Substitutions in a minibinder against a gammaproteobacterial adhesin

Target, an adhesin from Gammaproteobacteria: MPPDYRGQVSYKDGVEVPHGTKGSVRPDFCNGTTCSIEVKNYDIGKYADNLINNISKQAIERQKHLPNGMQQQVRIDVRGQHLSALQEFKIIRGIVQKSNGIIKREHIRFITK

Starting minibinder, 63 residues: SKEELRKRLMRLFAEGMKSGDPEIVEFYRAFYIFYKEEEEKMDEEEIEFIIEFMEEFAERYRQ

Predicted structure:
Amino acid sequence: MPPDYRGQVSYKDGVEVPHGTKGSVRPDFCNGTTCSIEVKNYDIGKYADNLINNISKQAIERQKHLPNGMQQQVRIDVRGQHLSALQEFKIIRGIVQKSNGIIKREHIRFITK
Amino acid sequence: SKEELRKRLMRLFAEGMKSGDPEIVEFYRAFYIFYKEEEEKMDEEEIEFIIEFMEEFAERYRQ
Repeated sequence: MPPDYRGQVSYKDGVEVPHGTKGSVRPDFCNGTTCSIEVKNYDIGKYADNLINNISKQAIERQKHLPNGMQQQVRIDVRGQHLSALQEFKIIRGIVQKSNGIIKREHIRFITK
Repeated sequence: SKEELRKRLMRLFAEGMKSGDPEIVEFYRAFYIFYKEEEEKMDEEEIEFIIEFMEEFAERYRQ
């Protein structure tokens, strides 16, 4: 992560709020322009559709509370799993479509090592 | 244009399926089948994305 990212900052209604604030969201890492979300423990060979739906639904809900214009990035941990080129493409496409473009294709990363 | 991108993508499929490497042929065949199932739903940006994605993967394979 770039050095300006802060871990576990909470947001509600477009502003930073104290940890534990009711109804807030807490992305894993954020800076002034982008929040990064770590996603792990999915069997992508079996549950790719669930992964796509959960990432997309959570991104839509999270965007309501993030500051206006905040970008969302996802890092999908698939270490120890096989990820075919077509499967990777389908997951990226599904997330972009189902998040209504909130998550952009260049902000989807698969962690394979 | 969308039609130019479709023609480019079809040429990419045709060229890739001529490979002597069965793994490369299967890669292009899988994407071709997927594209034919989804082509009515794809706009110009998605066609450009699939081309770029496939070209990046093919470059990785040649290394």

The site is a helical surface of the target, where nonpolar A85, L86, F89 and I92 lie alongside polar E88, K90, R93 and Q97, with R105 on a loop. The binder meets it with F27, F31, F34 and E38 from helix 2 and E46, F49, I50, E52, F53 and F57 from helix 3.

All structures and binding outcomes here are computed predictions, and none comes from an assay. Each step alters the parent, meaning the best binder so far, and is compared with it.

1. F31L+F49L trims two binder rings to leucine. F31 lies against target A85, L86 and F89, and F49 against target F89, I92 and R105. The predicted binding verdict is strongly unfavorable, and the parent stays. The variant cannot be placed reliably on the target. Thinner cover around F89 is a likely cause, though the two substitutions cannot be separated.

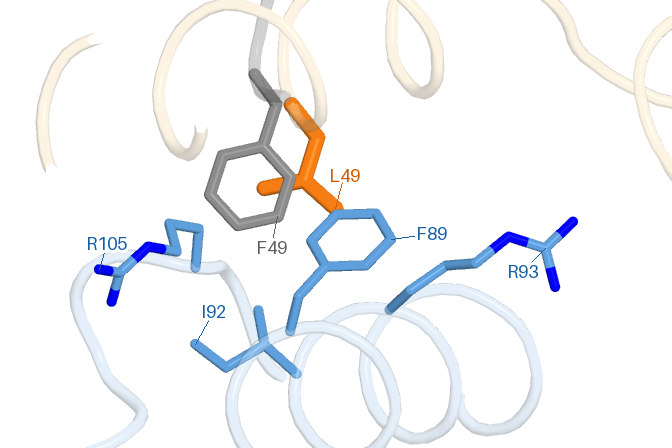
F49L beside target F89, I92, R93 and R105, with the old side chain gray, the new one orange and target residues blue. These views use one predicted model apiece and draw its polar contacts as dashes; the text follows the consensus of the predictions, so the two can differ.

2. E38S+F53N replaces a glutamate that forms a salt bridge with target R93 and a ring that rests on target A85, E88 and F89. With these built in, the target is expected to find the binder a much looser partner, so both are dropped. No dependable complex emerges. Losing the charge pair, putting an amide against nonpolar surface, or both could be responsible.

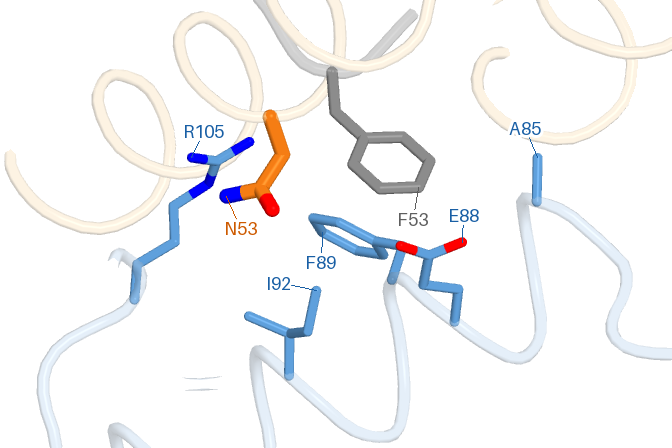
F53N beside target A85, E88, F89, I92 and R105.

3. F27Y+F49Q adds a hydroxyl to the ring touching target A85 and puts an amide in place of the ring on target F89, I92 and R105. The call is that predicted binding is down, and the parent stands. Y27 still meets A85. Q49 lies against R105 and hydrogen-bonds to it but leaves F89 and I92, while binder E52 loses its salt bridge to R105. The new bond probably does not repay those losses.

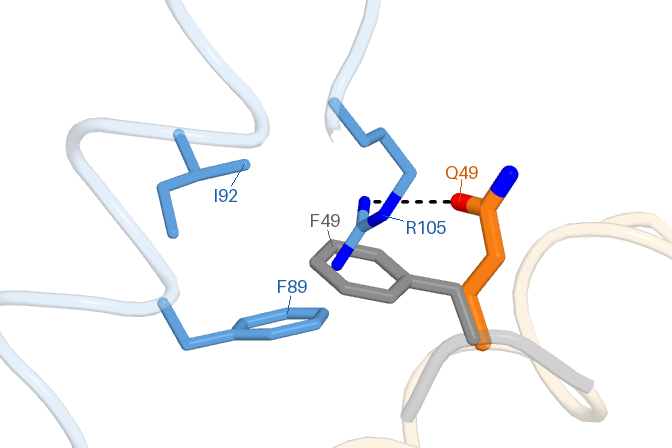
F49Q beside target F89, I92 and R105.

4. A30V+F31L alters neighbors on helix 2, where A30 grazes target L86 and F31 covers target A85, L86 and F89. For this pair the computed verdict is strongly unfavorable, and neither is kept. The binder has no convincing placement. F31L is shared with step 1, which casts suspicion on it without isolating it.

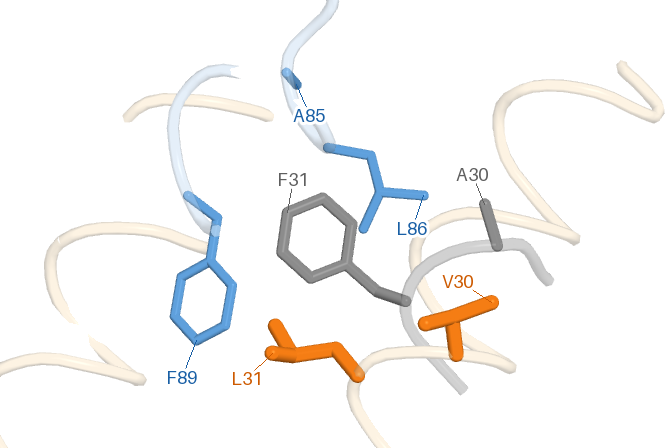
A30V+F31L beside target A85, L86 and F89.

5. K41R+E46Q changes a lysine with no lasting target contact and neutralizes a glutamate that pairs with target R93 and hydrogen-bonds to target Q97. The target is predicted to find this a looser partner, so the parent stays. R41 remains off the interface and Q46 only brushes R93 and Q97, although binder F49 now reaches R93. The lost salt bridge and hydrogen bond are the likely cost.

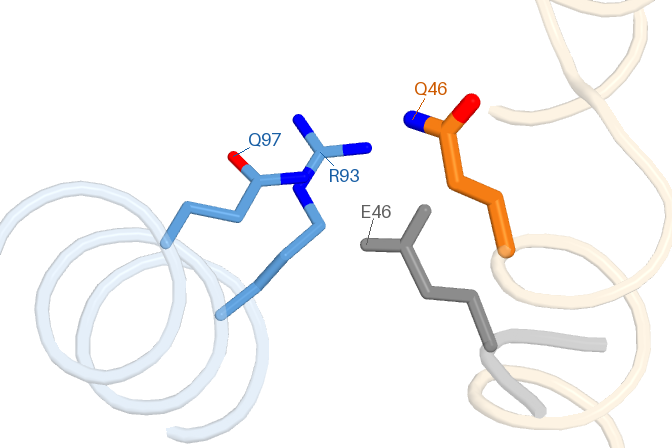
E46Q beside target R93 and Q97.

6. G20P+F49M puts proline at a loop position that does not engage the target, and methionine in place of the ring on target F89, I92 and R105. Modelled binding is down, and the pair is set aside. M49 keeps F89 and trades the other two for target R93 and V96, while binder F53 picks up I92 and binder E56 pairs with R105. These reshuffled contacts do not clearly explain the drop; proline may strain the loop.

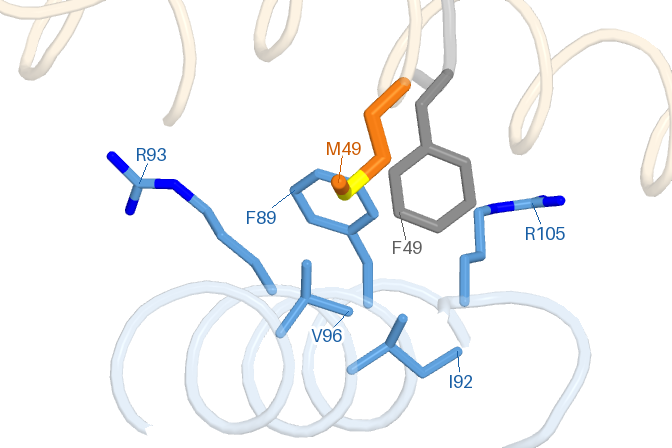
F49M beside target F89, I92, R93, V96 and R105.

7. F34E+E52D puts a charge where a ring spans target L86, F89, K90 and R93, and shortens the acid paired with target R105. The predicted verdict is unfavorable, leaving the parent in place. The bound arrangement is too uncertain to assign contacts. Despite the basic residues nearby, glutamate may cover L86 and F89 poorly, and aspartate may fall short of R105.

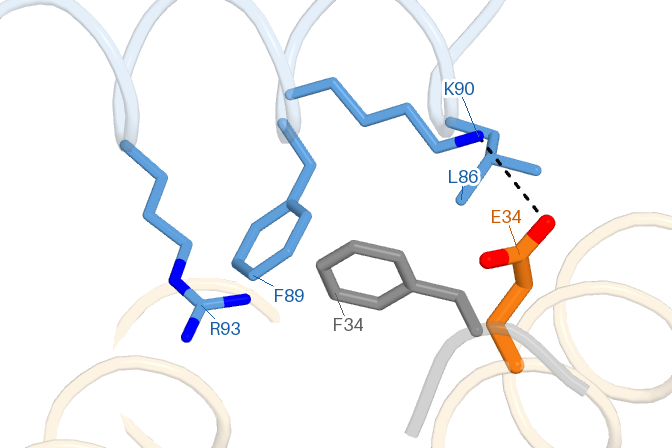
F34E beside target L86, F89, K90 and R93.

8. F34P+F49M replaces two rings that share target F89, the first also touching L86, K90 and R93, the second I92 and R105. The target is expected to find this a far looser partner, and it is not kept. No reliable complex is obtained. Proline is the likelier culprit, since it removes the ring and also breaks backbone hydrogen bonding within helix 2.

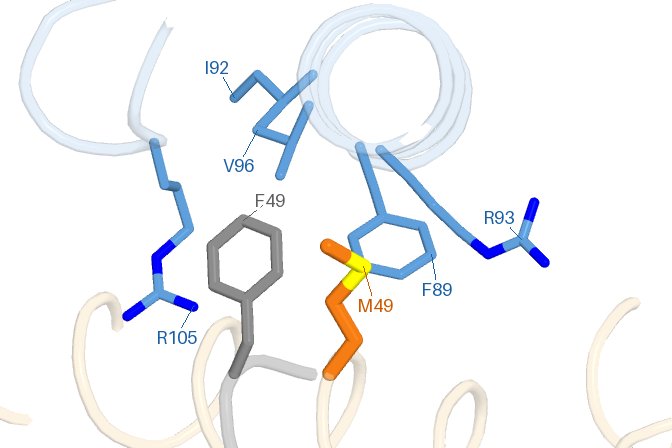
F49M beside target F89, I92, R93, V96 and R105.

9. F31V+F53W shrinks the side chain on target A85, L86 and F89 and enlarges the one on target A85, E88 and F89. The call is that computed binding is sharply down, so the parent stands. The variant finds no clear seat on the target. Valine may leave a gap, tryptophan may crowd its neighbors, or both.

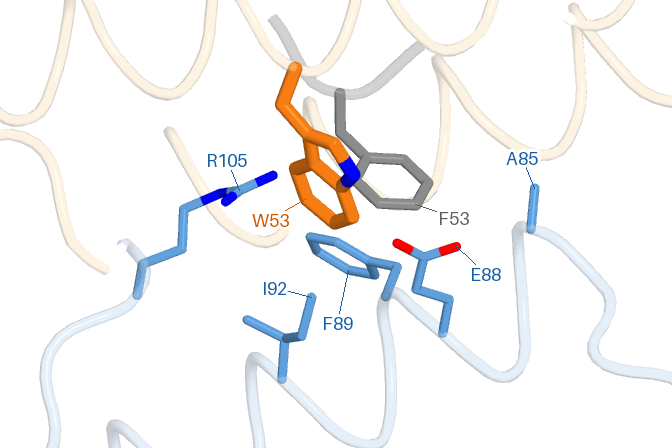
F53W beside target A85, E88, F89, I92 and R105.

10. F34V+F57I puts beta-branched residues in place of the ring across target L86, F89, K90 and R93 and the ring on target A85. The modelled verdict is unfavorable, and both are dropped. I57 still meets A85, but V34 only skims L86, F89 and K90, and binder F31 loses A85 and L86. Target R105 pairs with binder E45 instead of E52. Valine seems too short to keep helix 2 well seated.

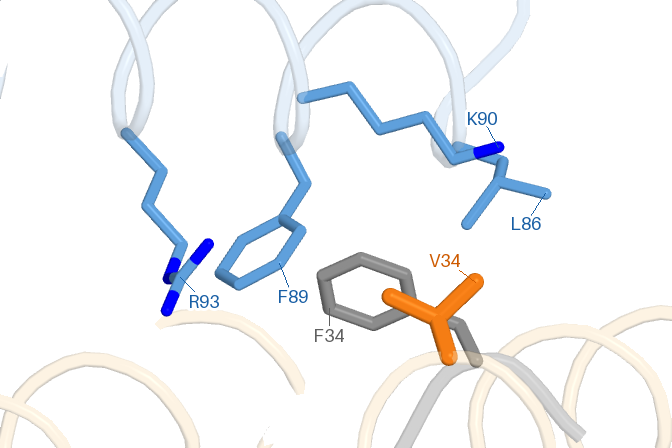
F34V beside target L86, F89, K90 and R93.

11. F49I+F53L makes two helix 3 residues aliphatic; between them the old rings touch target A85, E88, F89, I92 and R105. The prediction is a much looser partner for the target, so the parent stays. No trustworthy binding geometry results. Hydrophobicity alone appears insufficient, and size or flatness may matter at one or both positions.

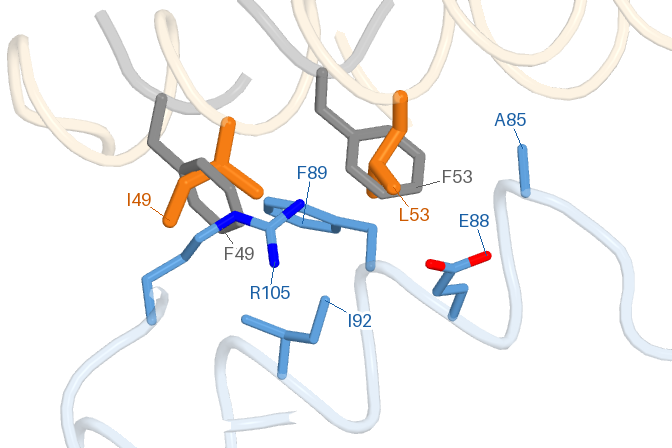
F49I+F53L beside target A85, E88, F89, I92 and R105.

12. F31W+F53I enlarges the ring on target A85, L86 and F89 and removes the one on target A85, E88 and F89. Here predicted binding is far down, and neither is kept. The new contacts cannot be read with confidence. Together with step 9, this suggests that bulk cannot simply be shifted between these two positions.

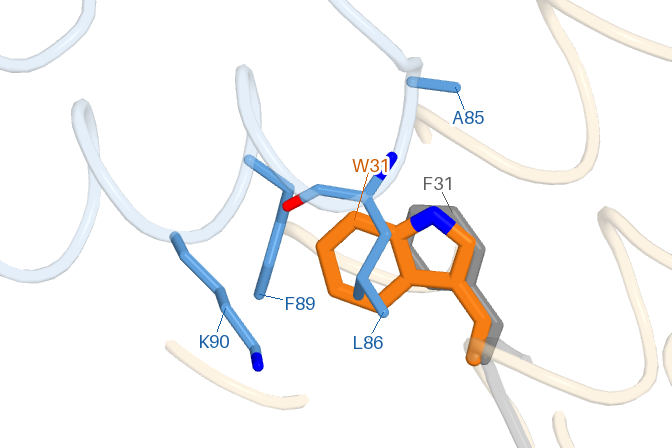
F31W, with the variant laid onto the parent's bound position, beside target A85, L86, F89 and K90.

13. F34Y+F57Q adds a hydroxyl to the ring on target L86, F89, K90 and R93 and swaps the ring on target A85 for glutamine. The predicted verdict is favorable, and this becomes the parent. Y34 keeps L86, F89 and K90 and hydrogen-bonds to R93, against which binder E46 now also nestles. Q57 still touches A85. Gaining a polar bond while keeping the ring plausibly helps, though Q57 may contribute.

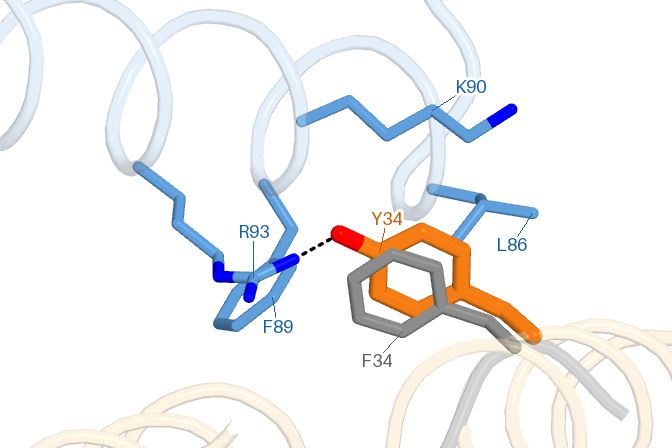
F34Y beside target L86, F89, K90 and R93.

14. A30V+I50L enlarges the alanine that grazes target L86 and reshapes the side chain on target F89. With these built in, the target is expected to find the binder a tighter partner, and both pass into the new parent. V30 now sits against L86, and L50 stays on F89. Valine may fill spare room, and leucine may suit helix 3 better, but their shares are unknown. This also points further toward F31L as the trouble in step 4.

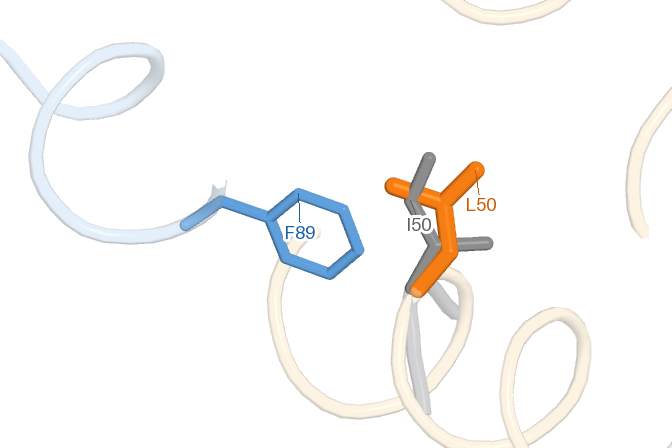
I50L beside target F89.

15. K18A+E39R removes a charge on helix 1 and reverses one on helix 2, neither in sustained contact with the target. The call is that computed binding is about flat, and the parent stays. A18 and R39 make no lasting contact either, which probably explains the indifference.

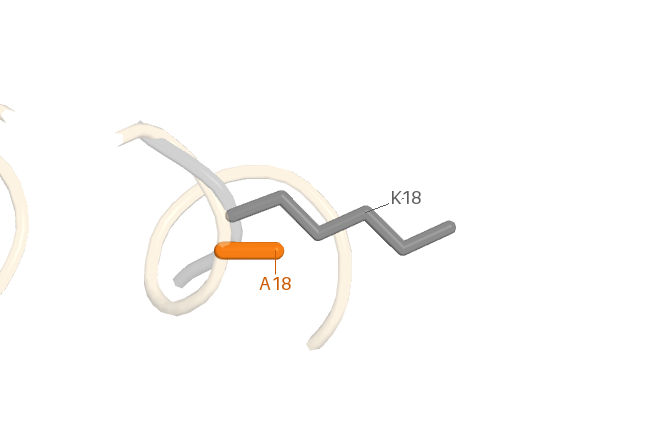
K18A, with no target residue near enough to draw.

16. E15R+F49M reverses a helix 1 charge outside the interface and replaces the ring on target F89, I92 and R105. The predicted verdict is roughly neutral, and the pair is not adopted. R15 stays off the target, while M49 meets target R93, V96 and R105. Binder F53 gains I92 and binder E56 pairs with R105, but binder E46 loses its bond to target Q97 and binder Q57 leaves target A85. Gains and losses may cancel, hinting that G20P causes the drop in step 6, although the parents differ.

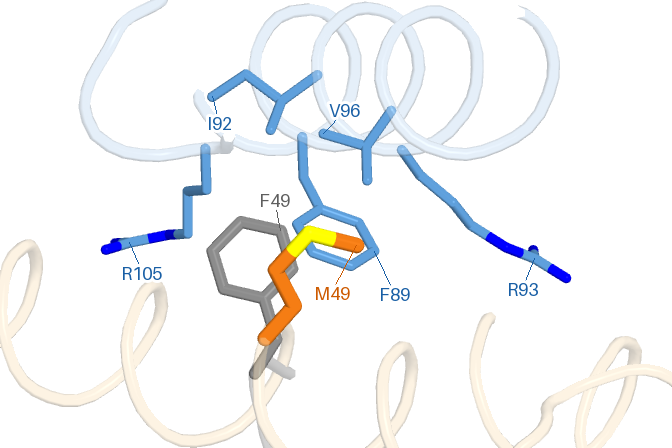
F49M beside target F89, I92, R93, V96 and R105.

The best design is that of step 14, carrying A30V+F34Y+I50L+F57Q. It is predicted to bind far better than the start, through a confidently modelled interface.

Final sequence: SKEELRKRLMRLFAEGMKSGDPEIVEFYRVFYIYYKEEEEKMDEEEIEFLIEFMEEQAERYRQ

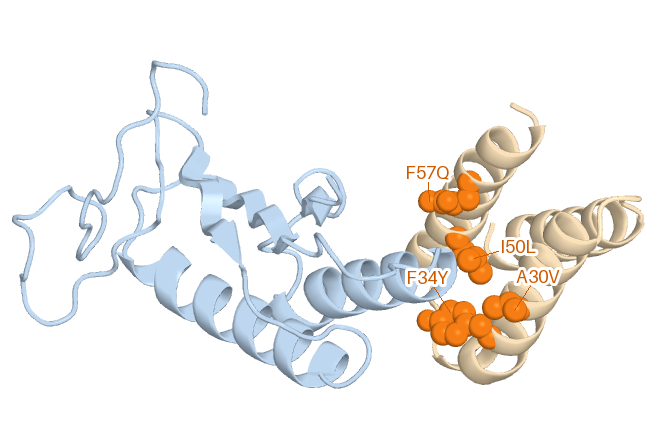
The final complex, with the target pale blue, the binder pale orange and side chains that differ from the start as orange spheres.

For this target, the predictions favor close nonpolar cover of its F89 and neighboring A85, L86 and I92, supplied by binder F31, F49, F53 and a ring at 34. Tyrosine suits 34, where it also bonds to target R93. The small hydrophobes V30 and L50 are favored as a pair, and glutamine is acceptable at 57. Around this core, the favored designs keep binder E38 and E46 paired with target R93, and binder E52 with target R105.

The predictions argue against replacing binder F31 or F53, since every such variant fares far worse, though always with a second substitution present. They also disfavor variants that lose the ring at 34, neutralize E46, put glutamine at 49 or introduce proline at 20 or 34. Methionine at 49 can be tolerated, and the charge changes tried away from the interface bring no evident gain.